Our target is Prp, a ribosomal processing cysteine protease from Ruminococcus sp., and our binder is a nanobody of 113 residues.

Here is the target sequence, which may be one domain of the protein: MIKAEFFLKNSRFSGFRISGHSGYSDEGSDIVCASVSSAAMLTANMITDDFRIDASVSAENKILELKTKNIPDDSPAYRIINALYSHLDFIEQEYGDFITLRIIDNTEV

And here is the starting nanobody: QVQLQESGGGLVQPGGSLRLSCAASGTTKLSDFLGWYRQAPGKERELVASIYSRRHTLYAESVEGRFTISRDNVKNTLYLQMNSLKPEDTAMYYCRDFDTESWGQGTQVTVSS

Backbone model:
């Protein structure tokens, strides 16, 4: 099962982590893994290369992680991360046995 | 520009119910990333409930089980159903659009016997 985790800062998504394996099909023909990986990589590249947001990106051992440091309040970067979330939510609705979406709020109550 | 307008506030007795509404204008579609906040006199504004995409909802511990956030995509409106109201729920309530960082002007909720 793919685990897609989205990190909150001040109630807005500030980053994400994609890990695990879908188990839908063999690697190389797994349309769930391919769809999730492609969307997540595009999102990370847009955040860092196109919008020049100060962020760390790591991709090792089948874990893709984007962590932003500060996104300006009116930046379109928030909308791009939100679009990834909505896209993966749509995939989860059709392929719920192979991907799970989670929101991670590190803010202490 | 997206403009948000809250309504449905008022005076209610403890244990009562209210439903707040947040209507969006200046857009053809309500954002999928929305929240309700409140601010009591002398306190900081705090998150009450949020909705991410169409179905992931989060609640402040103080309101969980009593309040329900929902949306109507046909009416382009965000709702907050508030049940079992307590005097501690007295505050100005605001809606927030997380996509555009837009805030409404607020609607007052007063819970008093």
């Amino acid at each position: 099962m793919i685990k897609a985790e989205f990190f909150l800062k001040n109630s807005r998504f500030s980053g994400f982590r994609i890990s695990g394996h879908s188990g839908y099909s063999d690697e190389g023909s797994d349309i769930v893994c391919a769809s999730v990986s492609s969307a997540a990589m595009l999102t990370a590249n847009m955040i860092t290369d196109d919008f020049r947001i100060d962020a760390s990106v790591s991709a090792e051992n089948k874990i893709l992680e984007l962590k932003t440091k500060n996104i300006p309040d009116d930046s379109p970067a928030y909308r791009i991360i939100n679009a990834l979330y909505s896209h993966l939510d749509f995939i989860e609705q059709e392929y719920g046995d192979f991907i799970t979406l989670r929101i991670i709020d590190n803010t202490e109550v | 520009q997206v403009q948000l307008q809250e309504s449905g506030g008022g005076l209610v007795q403890p244990g009562g119910s209210l439903r707040l509404s947040c209507a969006a204008s200046g857009t053809t579609k309500l954002s999928d990333f929305l929240g309700w906040y409140r601010q009591a006199p002398g306190k900081e504004r705090e998150l009450v409930a949020s909705i991410y995409s169409r179905r992931h909802t989060l609640y402040a511990e103080s309101v969980e089980g009593r309040f329900t956030i929902s949306r109507d995509n046909v009416k382009n409106t965000l709702y907050l159903q508030m049940n079992s109201l307590k005097p501690e729920d007295t505050a100005m309530y605001y809606c927030r659009d997380f996509d555009t960082e837009s805030w409404g002007q607020g609607t007052q909720v007063t819970v008093s016997s």

The site joins two parts of the target. One is a helical surface carrying R79, N82, Y85 and the acidic D89 and E92. The other is a patch of strands and loops, with hydrophobic L8, F13 and I103 beside polar N10, S11 and R12. Numbering runs sequentially along each chain, without an antibody scheme.

All the structures and binding outcomes here are computed, not measured. We compare each mutant with the working design, the best one up to that point.

## Mutant 1: F98I

We begin in CDR3 with F98I, and predicted binding is essentially unchanged. The phenylalanine rests against target S11 and R12, with a backbone hydrogen bond to R12. Isoleucine keeps only the S11 contact, and binder R96 also loses its bond to target N10. New contacts may compensate, including a salt bridge from binder D99 to target R79. We keep F98.

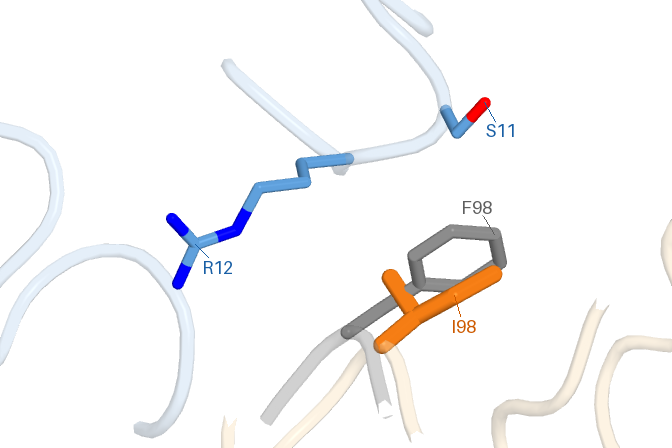
F98I beside target S11 and R12, with the old side chain in gray, the new one in orange and target residues in blue. Throughout, dashed lines are the polar contacts of just the one model drawn; the text follows the consensus of the predictions, so the two can differ.

## Mutant 2: F33H

F33H, in CDR1, brings a large predicted loss. The phenylalanine lies against target F13, N82 and Y85, where strand meets helix. With histidine, the nanobody has no reliable placement. A smaller, more polar ring is probably a poor partner for this largely aromatic surface.

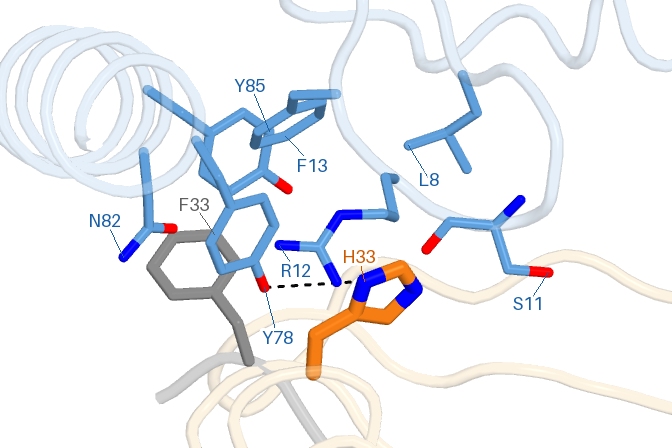
F33H with target L8, S11, R12, F13, Y78, N82 and Y85.

## Mutant 3: H56W

Moving to CDR2, H56W is strongly disfavored by the calculation. Histidine both touches target Y85 and hydrogen-bonds to it. The mutant's pose is uncertain, so we can only infer that tryptophan is too bulky here, or cannot offer the same bonding geometry.

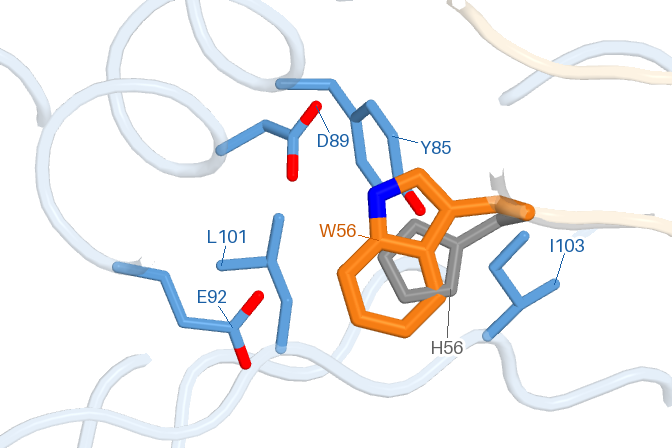
H56W laid onto the earlier design's pose, with target Y85, D89, E92, L101 and I103.

## Mutant 4: Y52L

Also in CDR2, Y52L comes out far behind in the prediction. The tyrosine nestles among target L8, S11, F13, Y85 and I103, and hydrogen-bonds to the S11 backbone. Leucine is still hydrophobic, but it has neither the flat ring nor the hydroxyl, which may be why no convincing complex emerges.

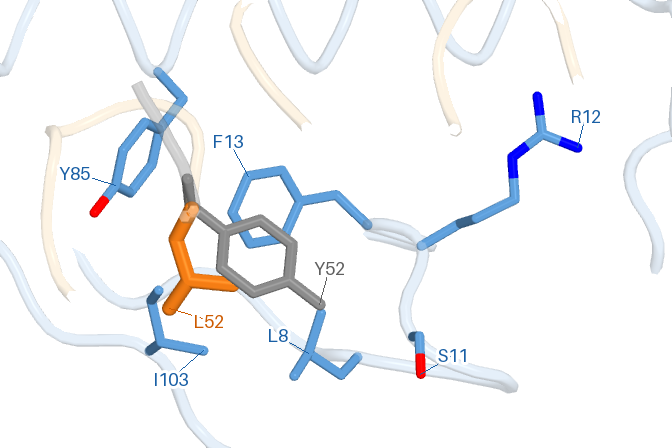
Y52L laid onto the earlier design's pose, with target L8, S11, R12, F13, Y85 and I103.

## Mutant 5: D99N

Back in CDR3, D99N gives a predicted gain. Aspartate leans on target R79 and hydrogen-bonds to target N82. Asparagine keeps the N82 bond and meets R79 through a backbone hydrogen bond. Elsewhere, binder L47 settles against target S11, and binder R55 against target D89.

You might expect an acid to be preferable beside an arginine, but the aspartate forms no salt bridge in the starting design. A neutral amide may do the hydrogen bonding at a lower cost in shedding water. This mutant becomes the working design.

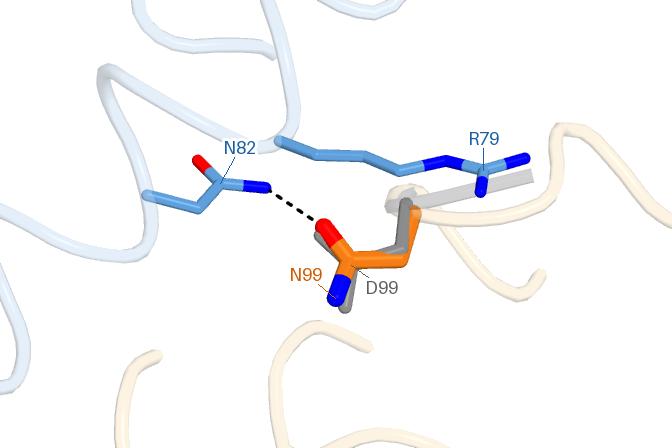
D99N with target R79 and N82.

## Mutant 6: R55Y

The CDR2 substitution R55Y is predicted to weaken binding severely. Arginine lies against target D89 and forms salt bridges with both D89 and E92. Tyrosine has no positive charge to offer these acids, a likely reason that the nanobody can no longer be placed with confidence.

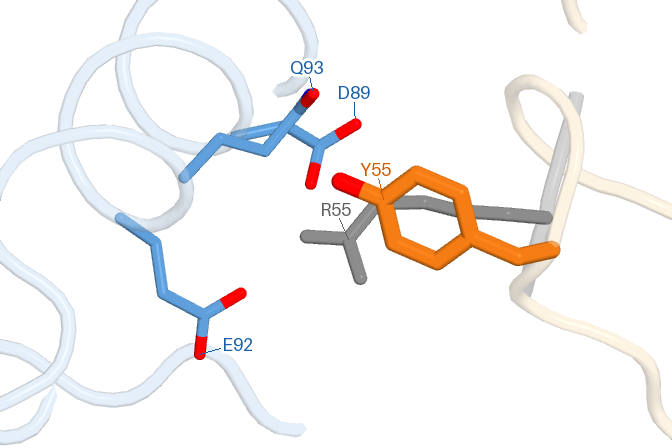
R55Y laid onto the earlier design's pose, with target D89, E92 and Q93.

## Mutant 7: L58V

With L58V, again in CDR2, we see a predicted loss. Leucine only grazes target L8 and I103, and valine just brushes target L8 and D105. The clearer differences are nearby, where binder S53 loses its hydrogen bond to target D89, and binder H56 its bond to target Y85. The shorter, beta-branched side chain may act indirectly, by shifting how the loop sits.

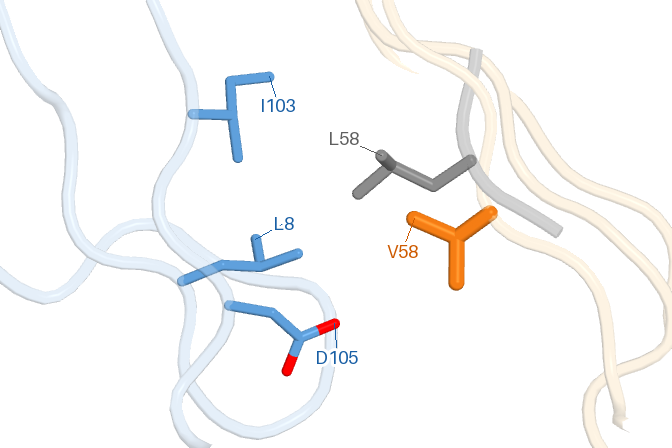
L58V with target L8, I103 and D105.

## Mutant 8: Y52Q

We return to binder position 52 with Y52Q, which the calculation heavily disfavors. No dependable pose is found. Glutamine can make hydrogen bonds, but a flexible polar chain presumably cannot replace a ring lying among target L8, F13, Y85 and I103.

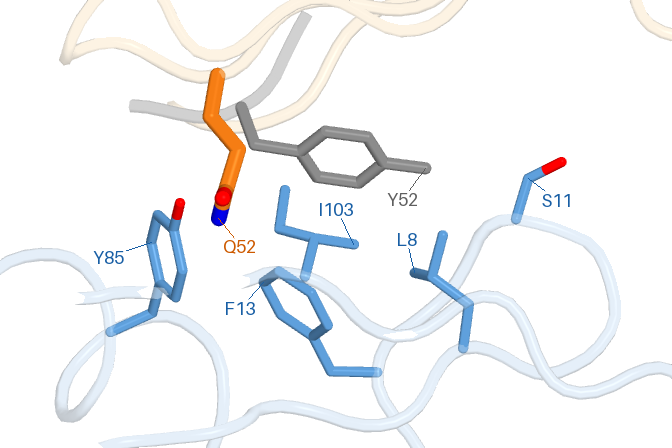
Y52Q laid onto the earlier design's pose, with target L8, S11, F13, Y85 and I103.

## Mutant 9: R96S

R96S, in CDR3, comes out behind in the prediction. The arginine hydrogen-bonds to the backbone of target N10, although it sits close to the like charge of target R12. Serine removes that possible repulsion but makes no lasting contact. Among other rearrangements, binder F98 loses its backbone bond to R12. The arginine's reach appears to be worth more than its charge costs.

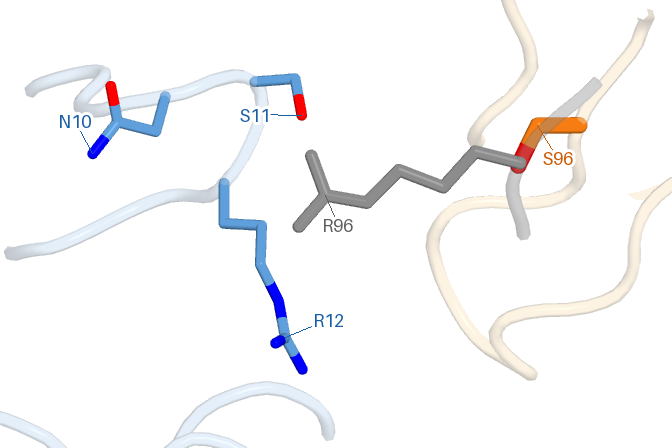
R96S with target N10, S11 and R12.

## Mutant 10: Y52W

For Y52W, the result is a large predicted loss, and the complex is left poorly defined. Tryptophan is aromatic, but it is larger than tyrosine and lacks the hydroxyl that can reach the backbone of target S11. Taken with leucine and glutamine, this suggests that the pocket needs tyrosine's particular combination of shape and hydrogen bonding.

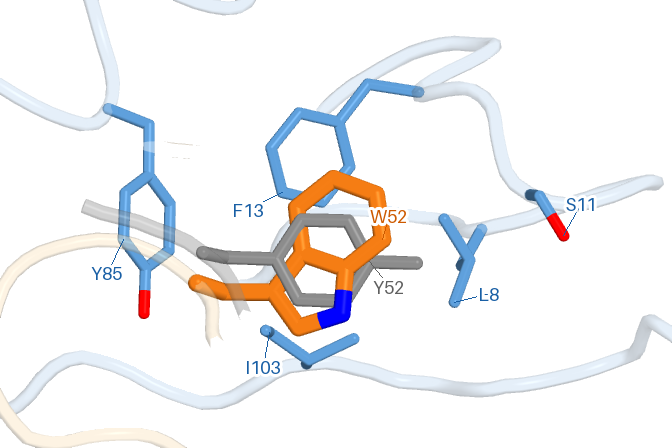
Y52W with target L8, S11, F13, Y85 and I103.

## Mutant 11: S53R

One residue along, S53R is predicted to weaken binding sharply. Serine fits against target Y85 and D89 and hydrogen-bonds to D89. An arginine near that acid sounds attractive, yet the mutant yields no trustworthy pose. There may simply be too little room so close to the helix.

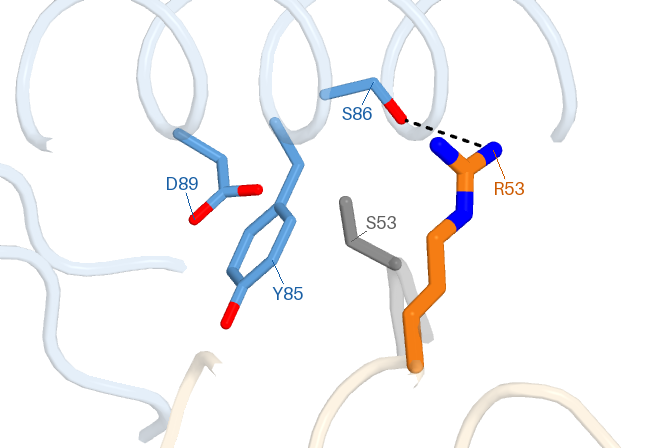
S53R with target Y85, S86 and D89.

## Mutant 12: R55N

R55N falls far behind the working design in the prediction. The salt bridges to target D89 and E92 disappear, and asparagine finds no stable contact in their place. Across the interface, binder F98 also stops resting on target R12. Since tyrosine fares badly here too, the acidic patch seems to call for a long, positively charged side chain.

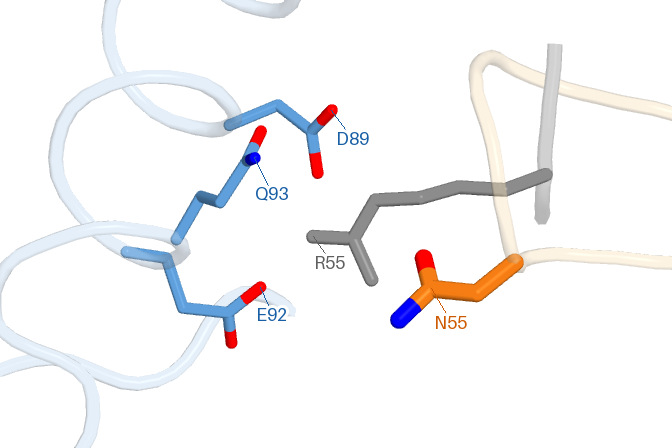
R55N with target D89, E92 and Q93.

## Mutant 13: E101R

E101R reverses a charge in CDR3 and is strongly disfavored by the calculation. Glutamate forms a salt bridge with target R12 while lying near the acidic target D73. Arginine could in principle pair with D73, but no credible arrangement appears. The likely problem is that attraction to R12 turns into repulsion.

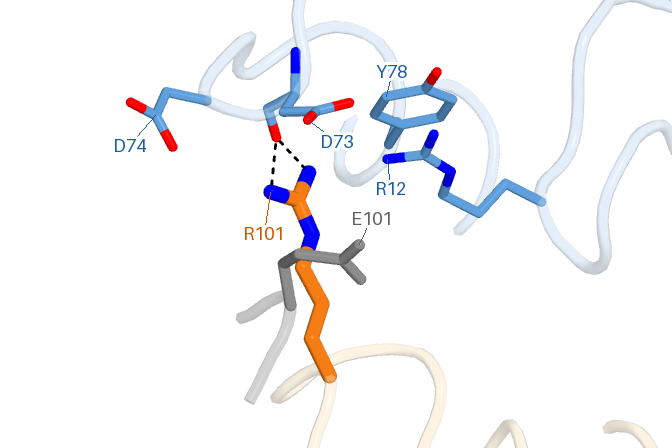
E101R with target R12, D73, D74 and Y78.

## Mutant 14: E101K

At the same position, E101K produces a large predicted loss. Lysine cannot replace the salt bridge to target R12, and the binding pose is again unresolved. When differently shaped positive side chains give the same result, charge is the simplest explanation.

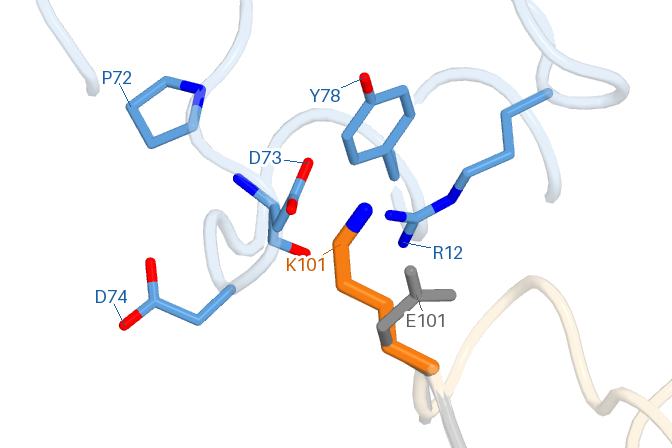
E101K laid onto the earlier design's pose, with target R12, P72, D73, D74 and Y78.

## Mutant 15: L58F

In CDR2, L58F comes out about level in the prediction. Phenylalanine makes real contact with target L8 and I103, which leucine hardly reaches. Elsewhere there are trades: binder D32 gains a hydrogen bond to target S86, for example, while binder F98 loses its backbone bond to target R12. These changes may cancel, and the working design keeps L58.

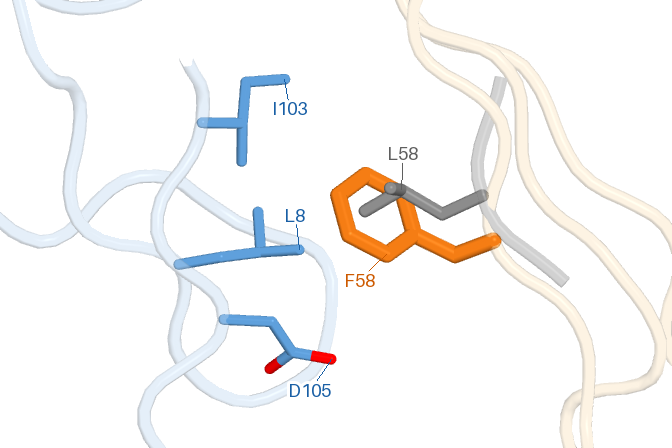
L58F with target L8, I103 and D105.

## Mutant 16: F33Y

F33Y adds a hydroxyl in CDR1 and is predicted to weaken binding greatly. Phenylalanine sits against target F13, N82 and Y85, whereas the tyrosine mutant has no well-defined pose. Together with histidine, this suggests a snug spot that tolerates polar groups on the ring poorly.

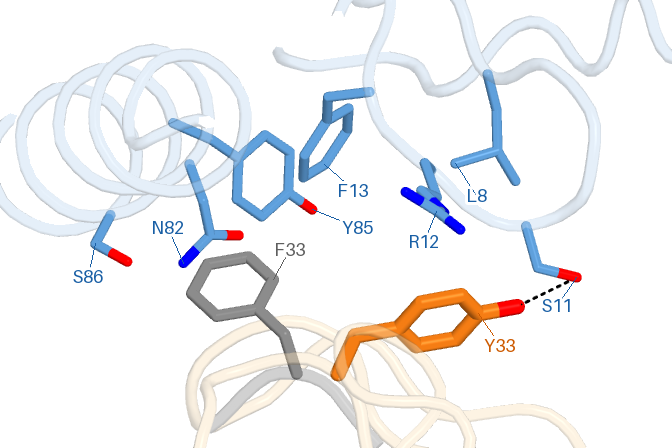
F33Y with target L8, S11, R12, F13, N82, Y85 and S86.

## Mutant 17: F98Y

F98Y adds a hydroxyl in CDR3 and is predicted to strengthen binding. Like phenylalanine, tyrosine lies against target S11 and R12 and makes the backbone hydrogen bond to R12. Binder N99 now rests against target R79, while binder L47 loses touch with S11. The hydroxyl has no evident partner, so the contacts do not really explain the gain. We carry F98Y forward alongside D99N.

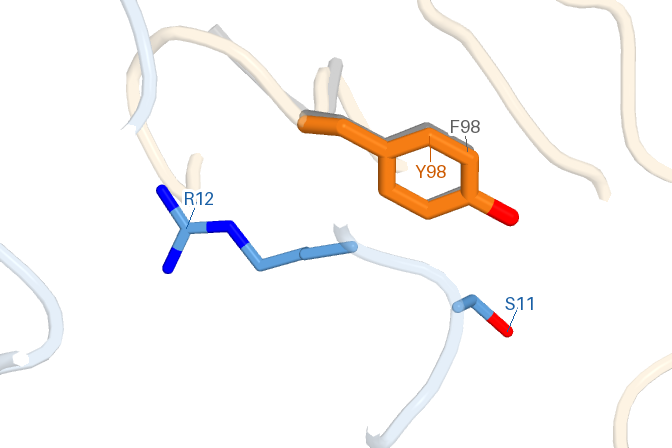
F98Y with target S11 and R12.

## Mutant 18: L34M

The CDR1 substitution L34M makes no appreciable difference to predicted binding. Neither leucine nor methionine keeps up any contact with the target, which probably accounts for the result. The working design stays as it is.

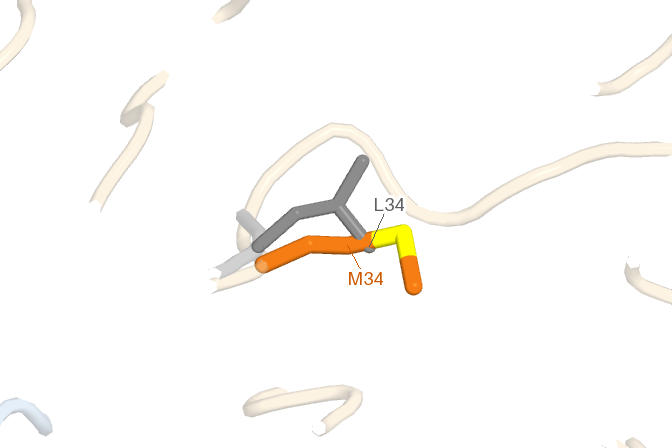
L34M, with no target residue close enough to be drawn.

## What this target wants

The best design overall carries D99N and F98Y: QVQLQESGGGLVQPGGSLRLSCAASGTTKLSDFLGWYRQAPGKERELVASIYSRRHTLYAESVEGRFTISRDNVKNTLYLQMNSLKPEDTAMYYCRDYNTESWGQGTQVTVSS

It comes out far ahead of the starting nanobody in the prediction, and its interface is modelled with confidence.

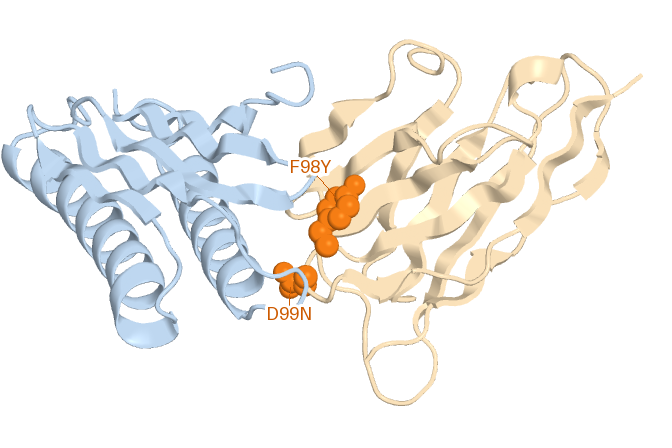
The whole final complex, with the target in pale blue, the binder in pale orange and the side chains changed by D99N and F98Y as orange spheres.

So what do the predictions favor? At the center, they favor closely fitted aromatic rings. Binder position 33 wants phenylalanine against target F13, N82 and Y85. Position 52 wants tyrosine, which lies among target L8, F13, Y85 and I103 and bonds to the S11 backbone. Along the helix, they favor a small serine at binder position 53 for target D89, and histidine at 56 for target Y85.

Around that center, they favor complementary charges, with binder R55 facing target D89 and E92, and binder E101 facing target R12. Binder R96, which reaches the backbone of target N10, is worth keeping despite the like charge nearby. The predicted gains come from conservative substitutions in CDR3: a neutral amide at 99 beside target R79 and N82, and tyrosine at 98 against target S11 and R12.

As for what to avoid in the binder, the predictions argue against a more polar ring at 33, replacing the tyrosine at 52, adding bulk at 53 or 56, shortening 58 or 96, removing the positive charge at 55, and reversing the negative charge at 101.